An exposed tryptophan on a beta strand marks the binding site on this target, the [ribosomal protein bS18]-alanine N-acetyltransferase of Monoglobus pectinilyticus. Around it lie other hydrophobic side chains, several glutamates and loops of mixed charge. The binder is a 125-residue nanobody that meets the site with all three CDR loops and part of its framework. All structures and binding effects described here come from computation, not from experiment.

Target sequence: MDMIFKPMDESHIDRLLKIEEKCFLGDSWTRLMFESEVKNKISSFIVALSNDEEAILGYCCVWFIADFAEITNIAVSPEFWRQGIGKTILYYIIEKSKKNKCKYINLEVKSTNIAAISLYEKMGFVSVGQRKKYYKDNSDAILMTKDL

Starting nanobody: QVQLVETGGGLVQAGGSLRLSCAASGRTFGIYAMAWFRQAPGTEREFVALIFWGGRTAYADSVKGRFVISRDNDKNMAYLQMNSLKSEDTAIYYCGALVVRDGNEGVLVGSPLYWGQGTQVTVSS

Backbone model:
Amino acid sequence: MDMIFKPMDESHIDRLLKIEEKCFLGDSWTRLMFESEVKNKISSFIVALSNDEEAILGYCCVWFIADFAEITNIAVSPEFWRQGIGKTILYYIIEKSKKNKCKYINLEVKSTNIAAISLYEKMGFVSVGQRKKYYKDNSDAILMTKDL
Amino acid sequence: QVQLVETGGGLVQAGGSLRLSCAASGRTFGIYAMAWFRQAPGTEREFVALIFWGGRTAYADSVKGRFVISRDNDKNMAYLQMNSLKSEDTAIYYCGALVVRDGNEGVLVGSPLYWGQGTQVTVSS
Repeated sequence: MDMIFKPMDESHIDRLLKIEEKCFLGDSWTRLMFESEVKNKISSFIVALSNDEEAILGYCCVWFIADFAEITNIAVSPEFWRQGIGKTILYYIIEKSKKNKCKYINLEVKSTNIAAISLYEKMGFVSVGQRKKYYKDNSDAILMTKDL
Repeated sequence: QVQLVETGGGLVQAGGSLRLSCAASGRTFGIYAMAWFRQAPGTEREFVALIFWGGRTAYADSVKGRFVISRDNDKNMAYLQMNSLKSEDTAIYYCGALVVRDGNEGVLVGSPLYWGQGTQVTVSS
């Protein structure tokens, strides 16, 4: 599936809120949080759109700080899961980070999210640390990085 | 569902020091980094400093060598020690928290950012 990457703007927020509710029940971003990221200078918040721009396939927020990138939000719309969209978004962000002269790109992921960890490993991320019993359910957070 | 409260702002003479504090409450599980941003009137909010759970830090070039970020993970606190203050450091300083969250299959989990209300720092010349 071909897709278009565009900076997030206010016209996307209603659709993003619906995706957030499906993906992140009690942890969903509010409208104000999305609006805040539009104004954040270090933030690159992108949406992945269908070619006709009718559907939001997914989105990613990355911060560029000094010589590294930090992925702060990434999601694929549930309607489009299992179609390689997450990999495509991640590849786009990795290339954007290289163009921004970042030396490495980081993320953290819950240790029980095996599917996300597997994708990150396939994309060249490696585990570099963990926070034990970090979540309320006593699961760990895995720190992962990729050299660029 | 993370609440952040900044304290320690105020009026200070150029060359002086201030120490800002940020307390996180509510859903504090999953906080893996805390950050400071600032916004002066008529400007965009800009990055100041970031500290990760493991202690790694990053600073904006404009504050390197003058500001030190630290944290107390047991208390869910972050601190910003601001030394050698200049008039251009005058701004509202905002604390932010990056949180890891769980997602369903096919969702790549990121870290939403929560913001505090801000605290005013005014540096007189």

Residues are numbered sequentially along each chain, without an antibody numbering scheme. Each variant is made from, and compared with, the best design so far, called the incumbent.

## Variant 1: L50D

The swap L50D, in CDR2, is predicted to be very harmful. The binder's Leu50 only grazes the target's Ile65 and Phe68, yet with aspartate there the nanobody cannot be placed reliably. Such light contacts hardly explain the loss, and a plausible cause is the cost of burying a charge among hydrophobic neighbours. The starting design stays.

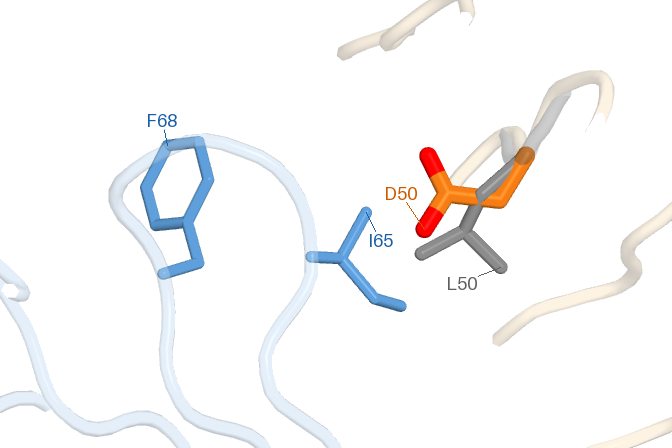
L50D beside the target's Ile65 and Phe68, with the old side chain gray, the new one orange and target residues blue. Each close-up shows one of several predicted models, with close polar atoms joined by dashes; the discussion ignores those that don't recur across predictions.

## Variant 2: P112W

With P112W, in CDR3, predicted affinity rises sharply. Proline rests against the target's Trp29, whereas the larger tryptophan reaches both Trp29 and Met33. Covering more of this hydrophobic patch probably drives the gain. Elsewhere, the binder's Ala35 gains contact with the target's Trp63, the strand tryptophan, while the binder's Leu108 loses some packing. This variant becomes the incumbent.

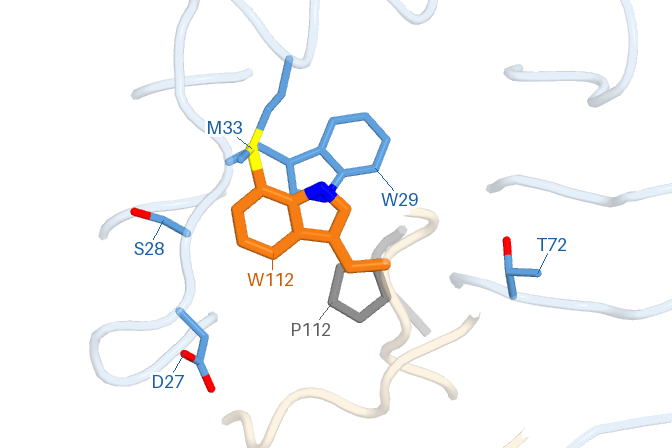
P112W with the target's Asp27, Ser28, Trp29, Met33 and Thr72.

## Variant 3: L98N, G103E, L108S

Combining L98N, G103E and L108S in CDR3 gives a variant that scores far below the incumbent. The new Asn98 still meets the target's Trp63 but leaves Thr72, and the new Glu103 hydrogen-bonds to the target's Asn113. Serine at binder position 108 abandons leucine's place by the target's Ile74, Gly86 and Tyr120 for Phe24 and Asn113. Losing two leucines may cost more than the polar contacts repay, but no single swap can be blamed. None is kept.

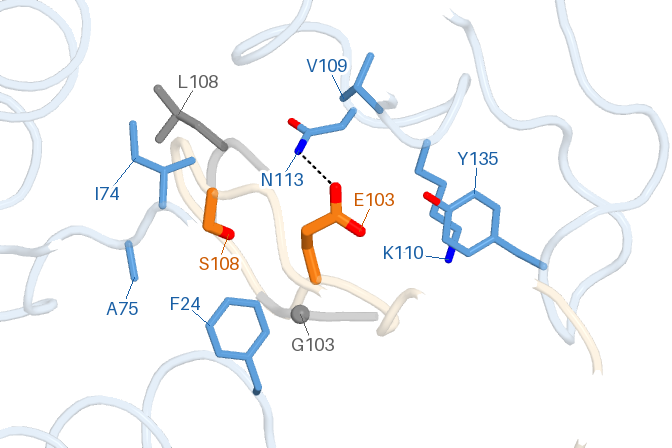
L108S and G103E near the target's Phe24, Ile74, Lys110 and Asn113.

## Variant 4: G103L

A nanobody carrying G103L is predicted to bind more weakly. The binder's Gly103 lies lightly against the target's Cys23 and Phe24, while leucine makes fuller contact with Phe24 and Tyr135. However, the binder's neighbouring Asn104 loses the target's Trp81. The branched side chain may disturb the loop enough to outweigh its added packing, so glycine stays.

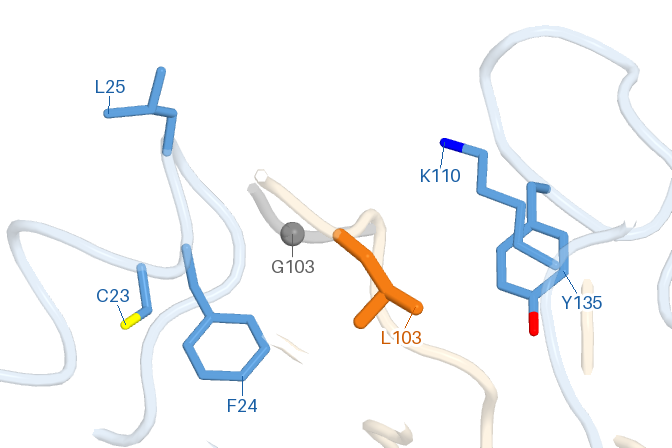
G103L among the target's Cys23, Phe24, Leu25, Lys110 and Tyr135.

## Variant 5: R101I

The CDR3 swap R101I is predicted to be harmless, though without benefit. Isoleucine preserves arginine's packing against the target's Phe24 and Asp27 but loses the salt bridge to Glu20 and a hydrogen bond to the Asp27 backbone. Meanwhile the binder's Trp112 picks up the target's Glu20 and Phe24, which may compensate. The incumbent retains arginine.

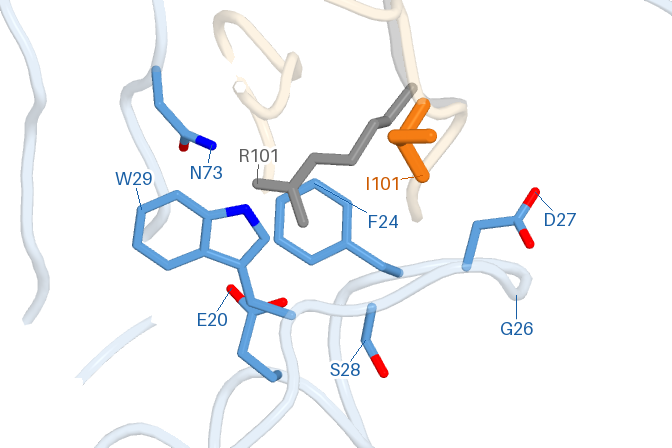
R101I with the target's Glu20, Phe24, Asp27 and Trp29.

## Variant 6: G103N

Predicted affinity holds steady with G103N. Asparagine leans on the target's Phe24, and the binder's Asn104 gains the target's Leu25 without losing Trp81. Glycine is therefore not essential here, and a compact polar side chain seems easier to accommodate than leucine. The swap is not adopted.

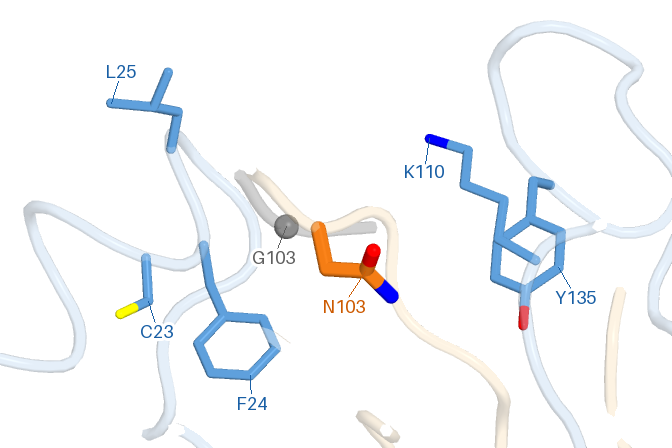
G103N among the target's Cys23, Phe24, Leu25, Lys110 and Tyr135.

## Variant 7: L108Y

L108Y scores about level with the incumbent. Tyrosine keeps leucine's backbone hydrogen bonds to the target's Ile74 and Tyr120, and extends its packing beyond Ile74 and Gly86 to Val76, Ala116 and Leu119. The pocket evidently has room for a ring, but leucine may already supply most of what it rewards. Leucine remains.

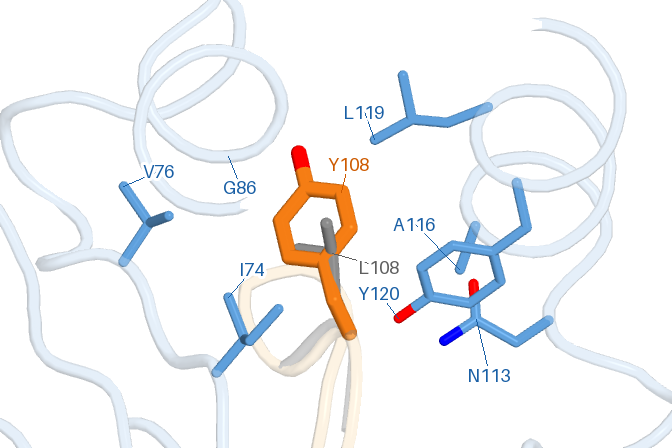
L108Y with the target's Ile74, Val76, Gly86, Ala116, Leu119 and Tyr120.

## Variant 8: Y32R

The modelled interface improves with Y32R, in CDR1. Tyrosine lies against the target's Glu108, Arg131 and Tyr134. Arginine instead forms salt bridges with both Glu70 and Glu108 on the target and hydrogen-bonds to its Ile71 backbone. A long, positive side chain suits this pair of carboxylates, which is the likely source of the gain. Arg32 joins Trp112 in the new incumbent.

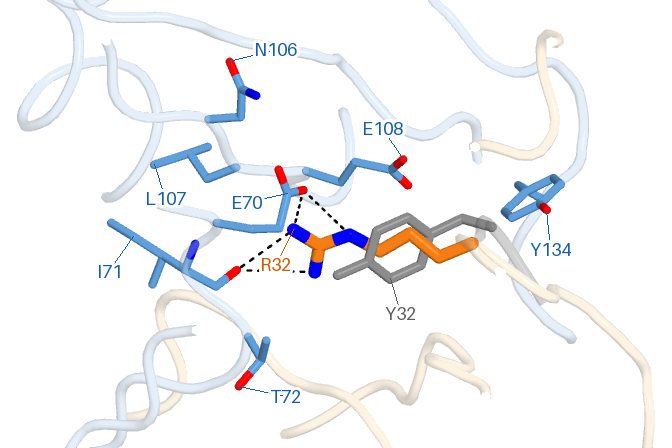
Y32R beside the target's Glu70, Ile71, Glu108 and Tyr134.

## Variant 9: R27Y, R32L, L98P

Together, R27Y and R32L in CDR1 and L98P in CDR3 are predicted to be severely harmful. No trustworthy complex emerges, so only the old contacts offer clues. The two arginines take with them salt bridges to the target's Asp27, Glu70 and Glu108. Proline replaces a leucine resting on the target's Trp63 and Thr72, and could also distort the base of CDR3. These effects cannot be separated, and all three swaps are dropped.

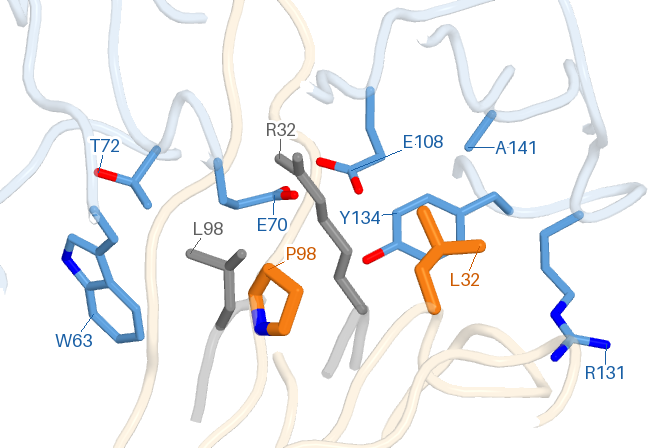
R32L and L98P with the target's Trp63, Glu70, Thr72 and Glu108.

## Variant 10: F52W

F52W, in CDR2, leaves predicted affinity essentially unchanged. Both rings sit against the target's Phe68 and Glu70, and tryptophan adds a hydrogen bond to Glu70. The binder's nearby Leu50 trades the target's Phe68 for Trp63, so the larger ring may mostly redistribute the packing. The incumbent stands.

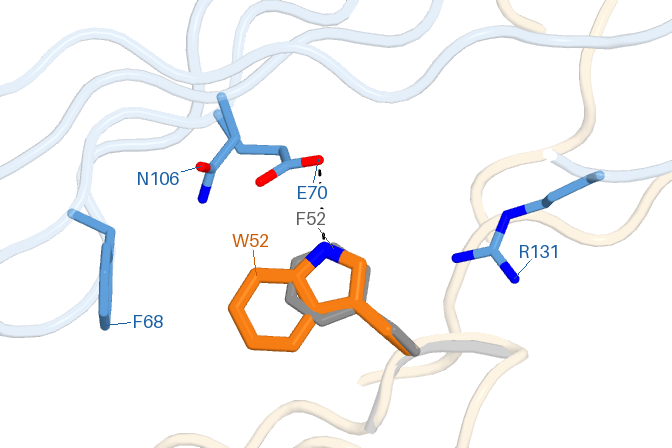
F52W beside the target's Phe68, Glu70, Asn106 and Arg131.

## Variant 11: F52Y

With F52Y, the nanobody is predicted to bind about as tightly as before. Tyrosine hydrogen-bonds to the target's Glu70 and Asn106, but binder positions 50 and 52 both lose their packing against the target's Phe68. New hydrogen bonds must replace bonds to water, so their net value may be small. Phenylalanine is kept.

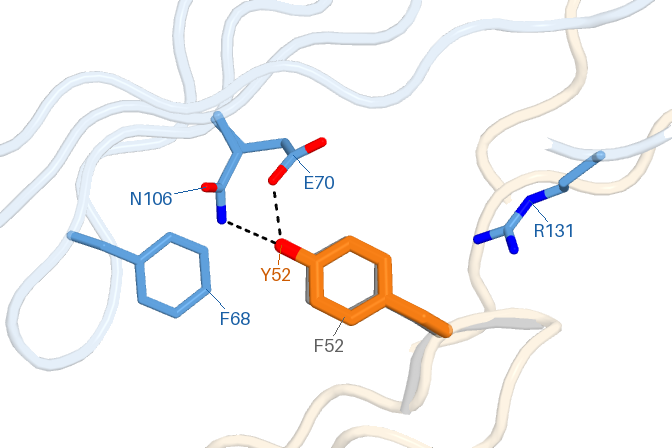
F52Y beside the target's Phe68, Glu70, Asn106 and Arg131.

## Variant 12: F29S, A58G, W112K

The swaps F29S, A58G and W112K, one in each CDR, are jointly predicted to be helpful. Lysine at binder position 112 keeps contact with the target's Trp29 and Met33, and adds a salt bridge to Asp27 and a hydrogen bond to the Ser28 backbone. Its hydrocarbon stem and charged tip appear well matched to this mixed patch. The binder's Arg27 leaves the target's Asp27 and settles against Lys136.

Serine at binder position 29 exchanges phenylalanine's contacts with the target's Tyr134, Tyr135 and Lys136 for a backbone hydrogen bond to Arg131. The new Gly58 gives up alanine's contact with the target's Phe68. The credit belongs to the combination, and all three swaps enter the incumbent.

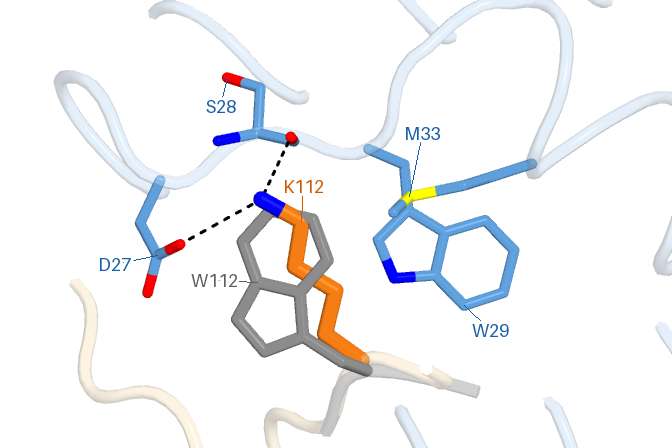
W112K with the target's Asp27, Ser28, Trp29 and Met33.

## Variant 13: I31P, R32Y, R101H

With I31P, R32Y and R101H, predicted affinity falls steeply. Proline at CDR1 position 31 loses a backbone hydrogen bond to the target's Arg131. The restored Tyr32 hydrogen-bonds to the target's Glu70 but cannot form arginine's salt bridges. Histidine at binder position 101 touches the target's Asp27 and lets go of Glu20, Phe24, Trp29 and Asn73. Removing both arginines is a likely cause, although the proline may contribute too. The variant is discarded.

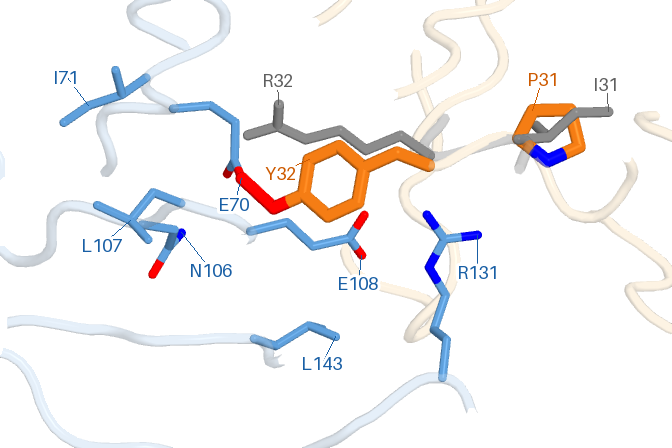
R32Y and I31P near the target's Glu70, Glu108, Arg131 and Leu143.

## Variant 14: R101S

R101S scores below the incumbent. Serine retains contact with the target's Phe24 but loses the Glu20 salt bridge, the hydrogen bonds to Asp27 and Asn73, and the packing against Asp27 and Trp29. Since isoleucine is tolerated in variant 5, charge alone is an unlikely explanation. Serine may be too small, or arginine may matter more now that the binder's Trp112 is gone. Arginine stays.

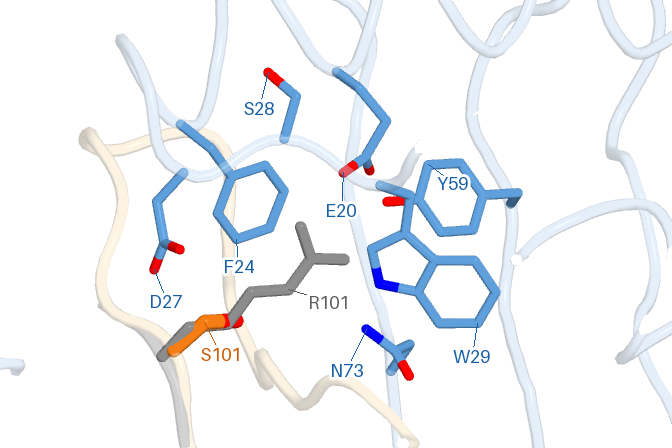
R101S with the target's Glu20, Phe24, Asp27, Trp29 and Asn73.

## Variant 15: L98I, D102W, L113M

When L98I, D102W and L113M are made in CDR3, the modelled interface deteriorates. The new Ile98 and Met113 both meet the target's Trp63, as the leucines do. Tryptophan at binder position 102 stays against the target's Lys110 and Tyr135 and removes a possible repulsion from Asp137, but it forfeits the salt bridge to Lys110. That loss or a subtly poorer fit around Trp63 could be responsible. None of the swaps goes forward.

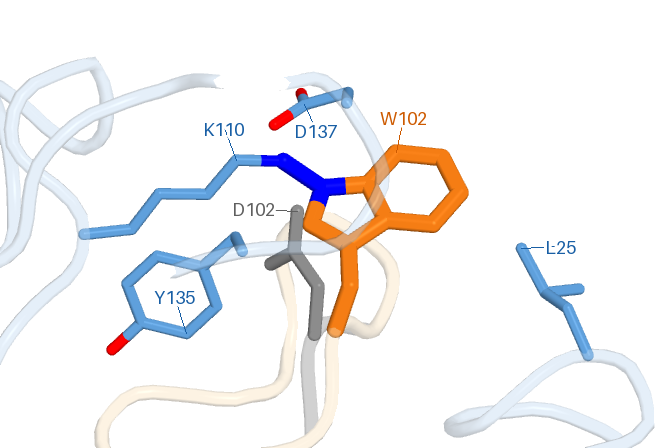
D102W beside the target's Leu25, Lys110, Tyr135 and Asp137.

## Variant 16: R27K, I31V, G110Y

The variant with R27K, I31V and G110Y is predicted to bind much more weakly. Lysine at binder position 27 loses arginine's hydrogen bonds to the backbone of the target's Tyr134 and Tyr135, while the new Val31 keeps its backbone bond to the target's Arg131 and adds one to Tyr134.

In CDR3, tyrosine replaces a glycine that makes little contact and reaches the target's Glu20, Phe24, Asp27 and Trp29. The binder's Arg101 loses the target's Glu20 and Phe24 and forms a salt bridge with Asp27 instead. This suggests competition for the same space, though the tyrosine is not tested alone. The incumbent is unchanged.

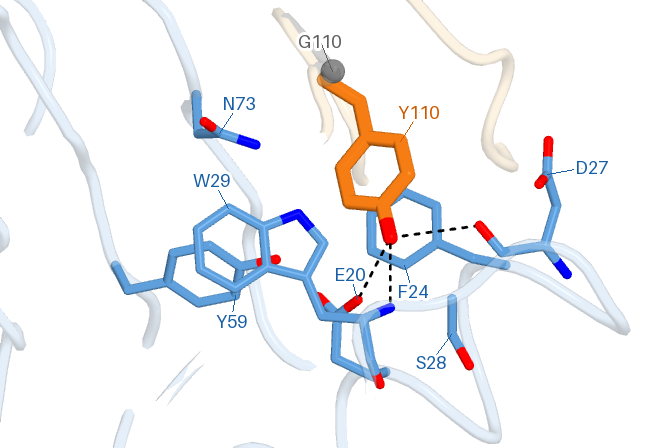
G110Y among the target's Glu20, Phe24, Asp27 and Trp29.

## What the target wants

The best design overall is variant 12, which differs from the start by F29S, Y32R, A58G and P112K. It scores far above the starting nanobody, and its interface is modelled with confidence.

Final sequence: QVQLVETGGGLVQAGGSLRLSCAASGRTSGIRAMAWFRQAPGTEREFVALIFWGGRTGYADSVKGRFVISRDNDKNMAYLQMNSLKSEDTAIYYCGALVVRDGNEGVLVGSKLYWGQGTQVTVSS

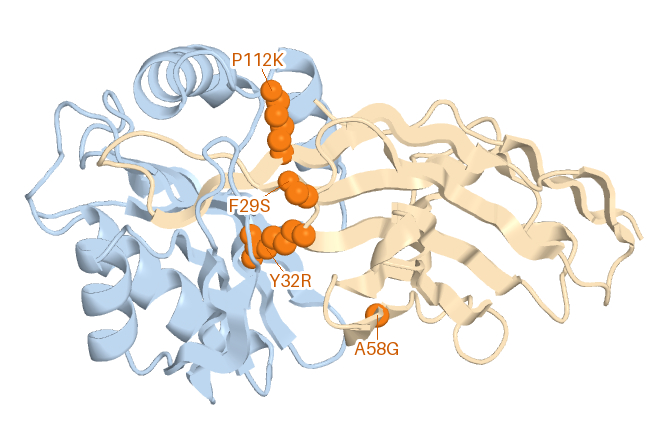
The whole final complex, with the target pale blue, the binder pale orange and side chains that differ from the start as orange spheres.

The predictions favor long, positive side chains facing the target's acidic residues. The clearest case is arginine at binder position 32, between the target's Glu70 and Glu108. Binder position 112 benefits from reaching the target's Trp29 and Met33, with either tryptophan or, in the best combination, a lysine that also pairs with Asp27. At binder position 101, arginine links the target's Glu20 and Phe24, and isoleucine is an adequate substitute when position 112 is tryptophan.

Hydrophobic residues supply much of the remaining modelled interface. The binder's Leu50, Leu98 and Leu113 gather around the target's Trp63. Binder position 52 accepts phenylalanine, tyrosine or tryptophan, and position 108 accepts leucine or tyrosine beside the target's Ile74, with no predicted reward for extra size.

The predictions disfavor aspartate at binder position 50, serine at 101 and leucine at 103. Combined swaps suggest, less firmly, keeping the binder's Arg27 and Asp102, leaving position 110 small, and avoiding proline at 31 and 98 or small polar residues at 98 and 108.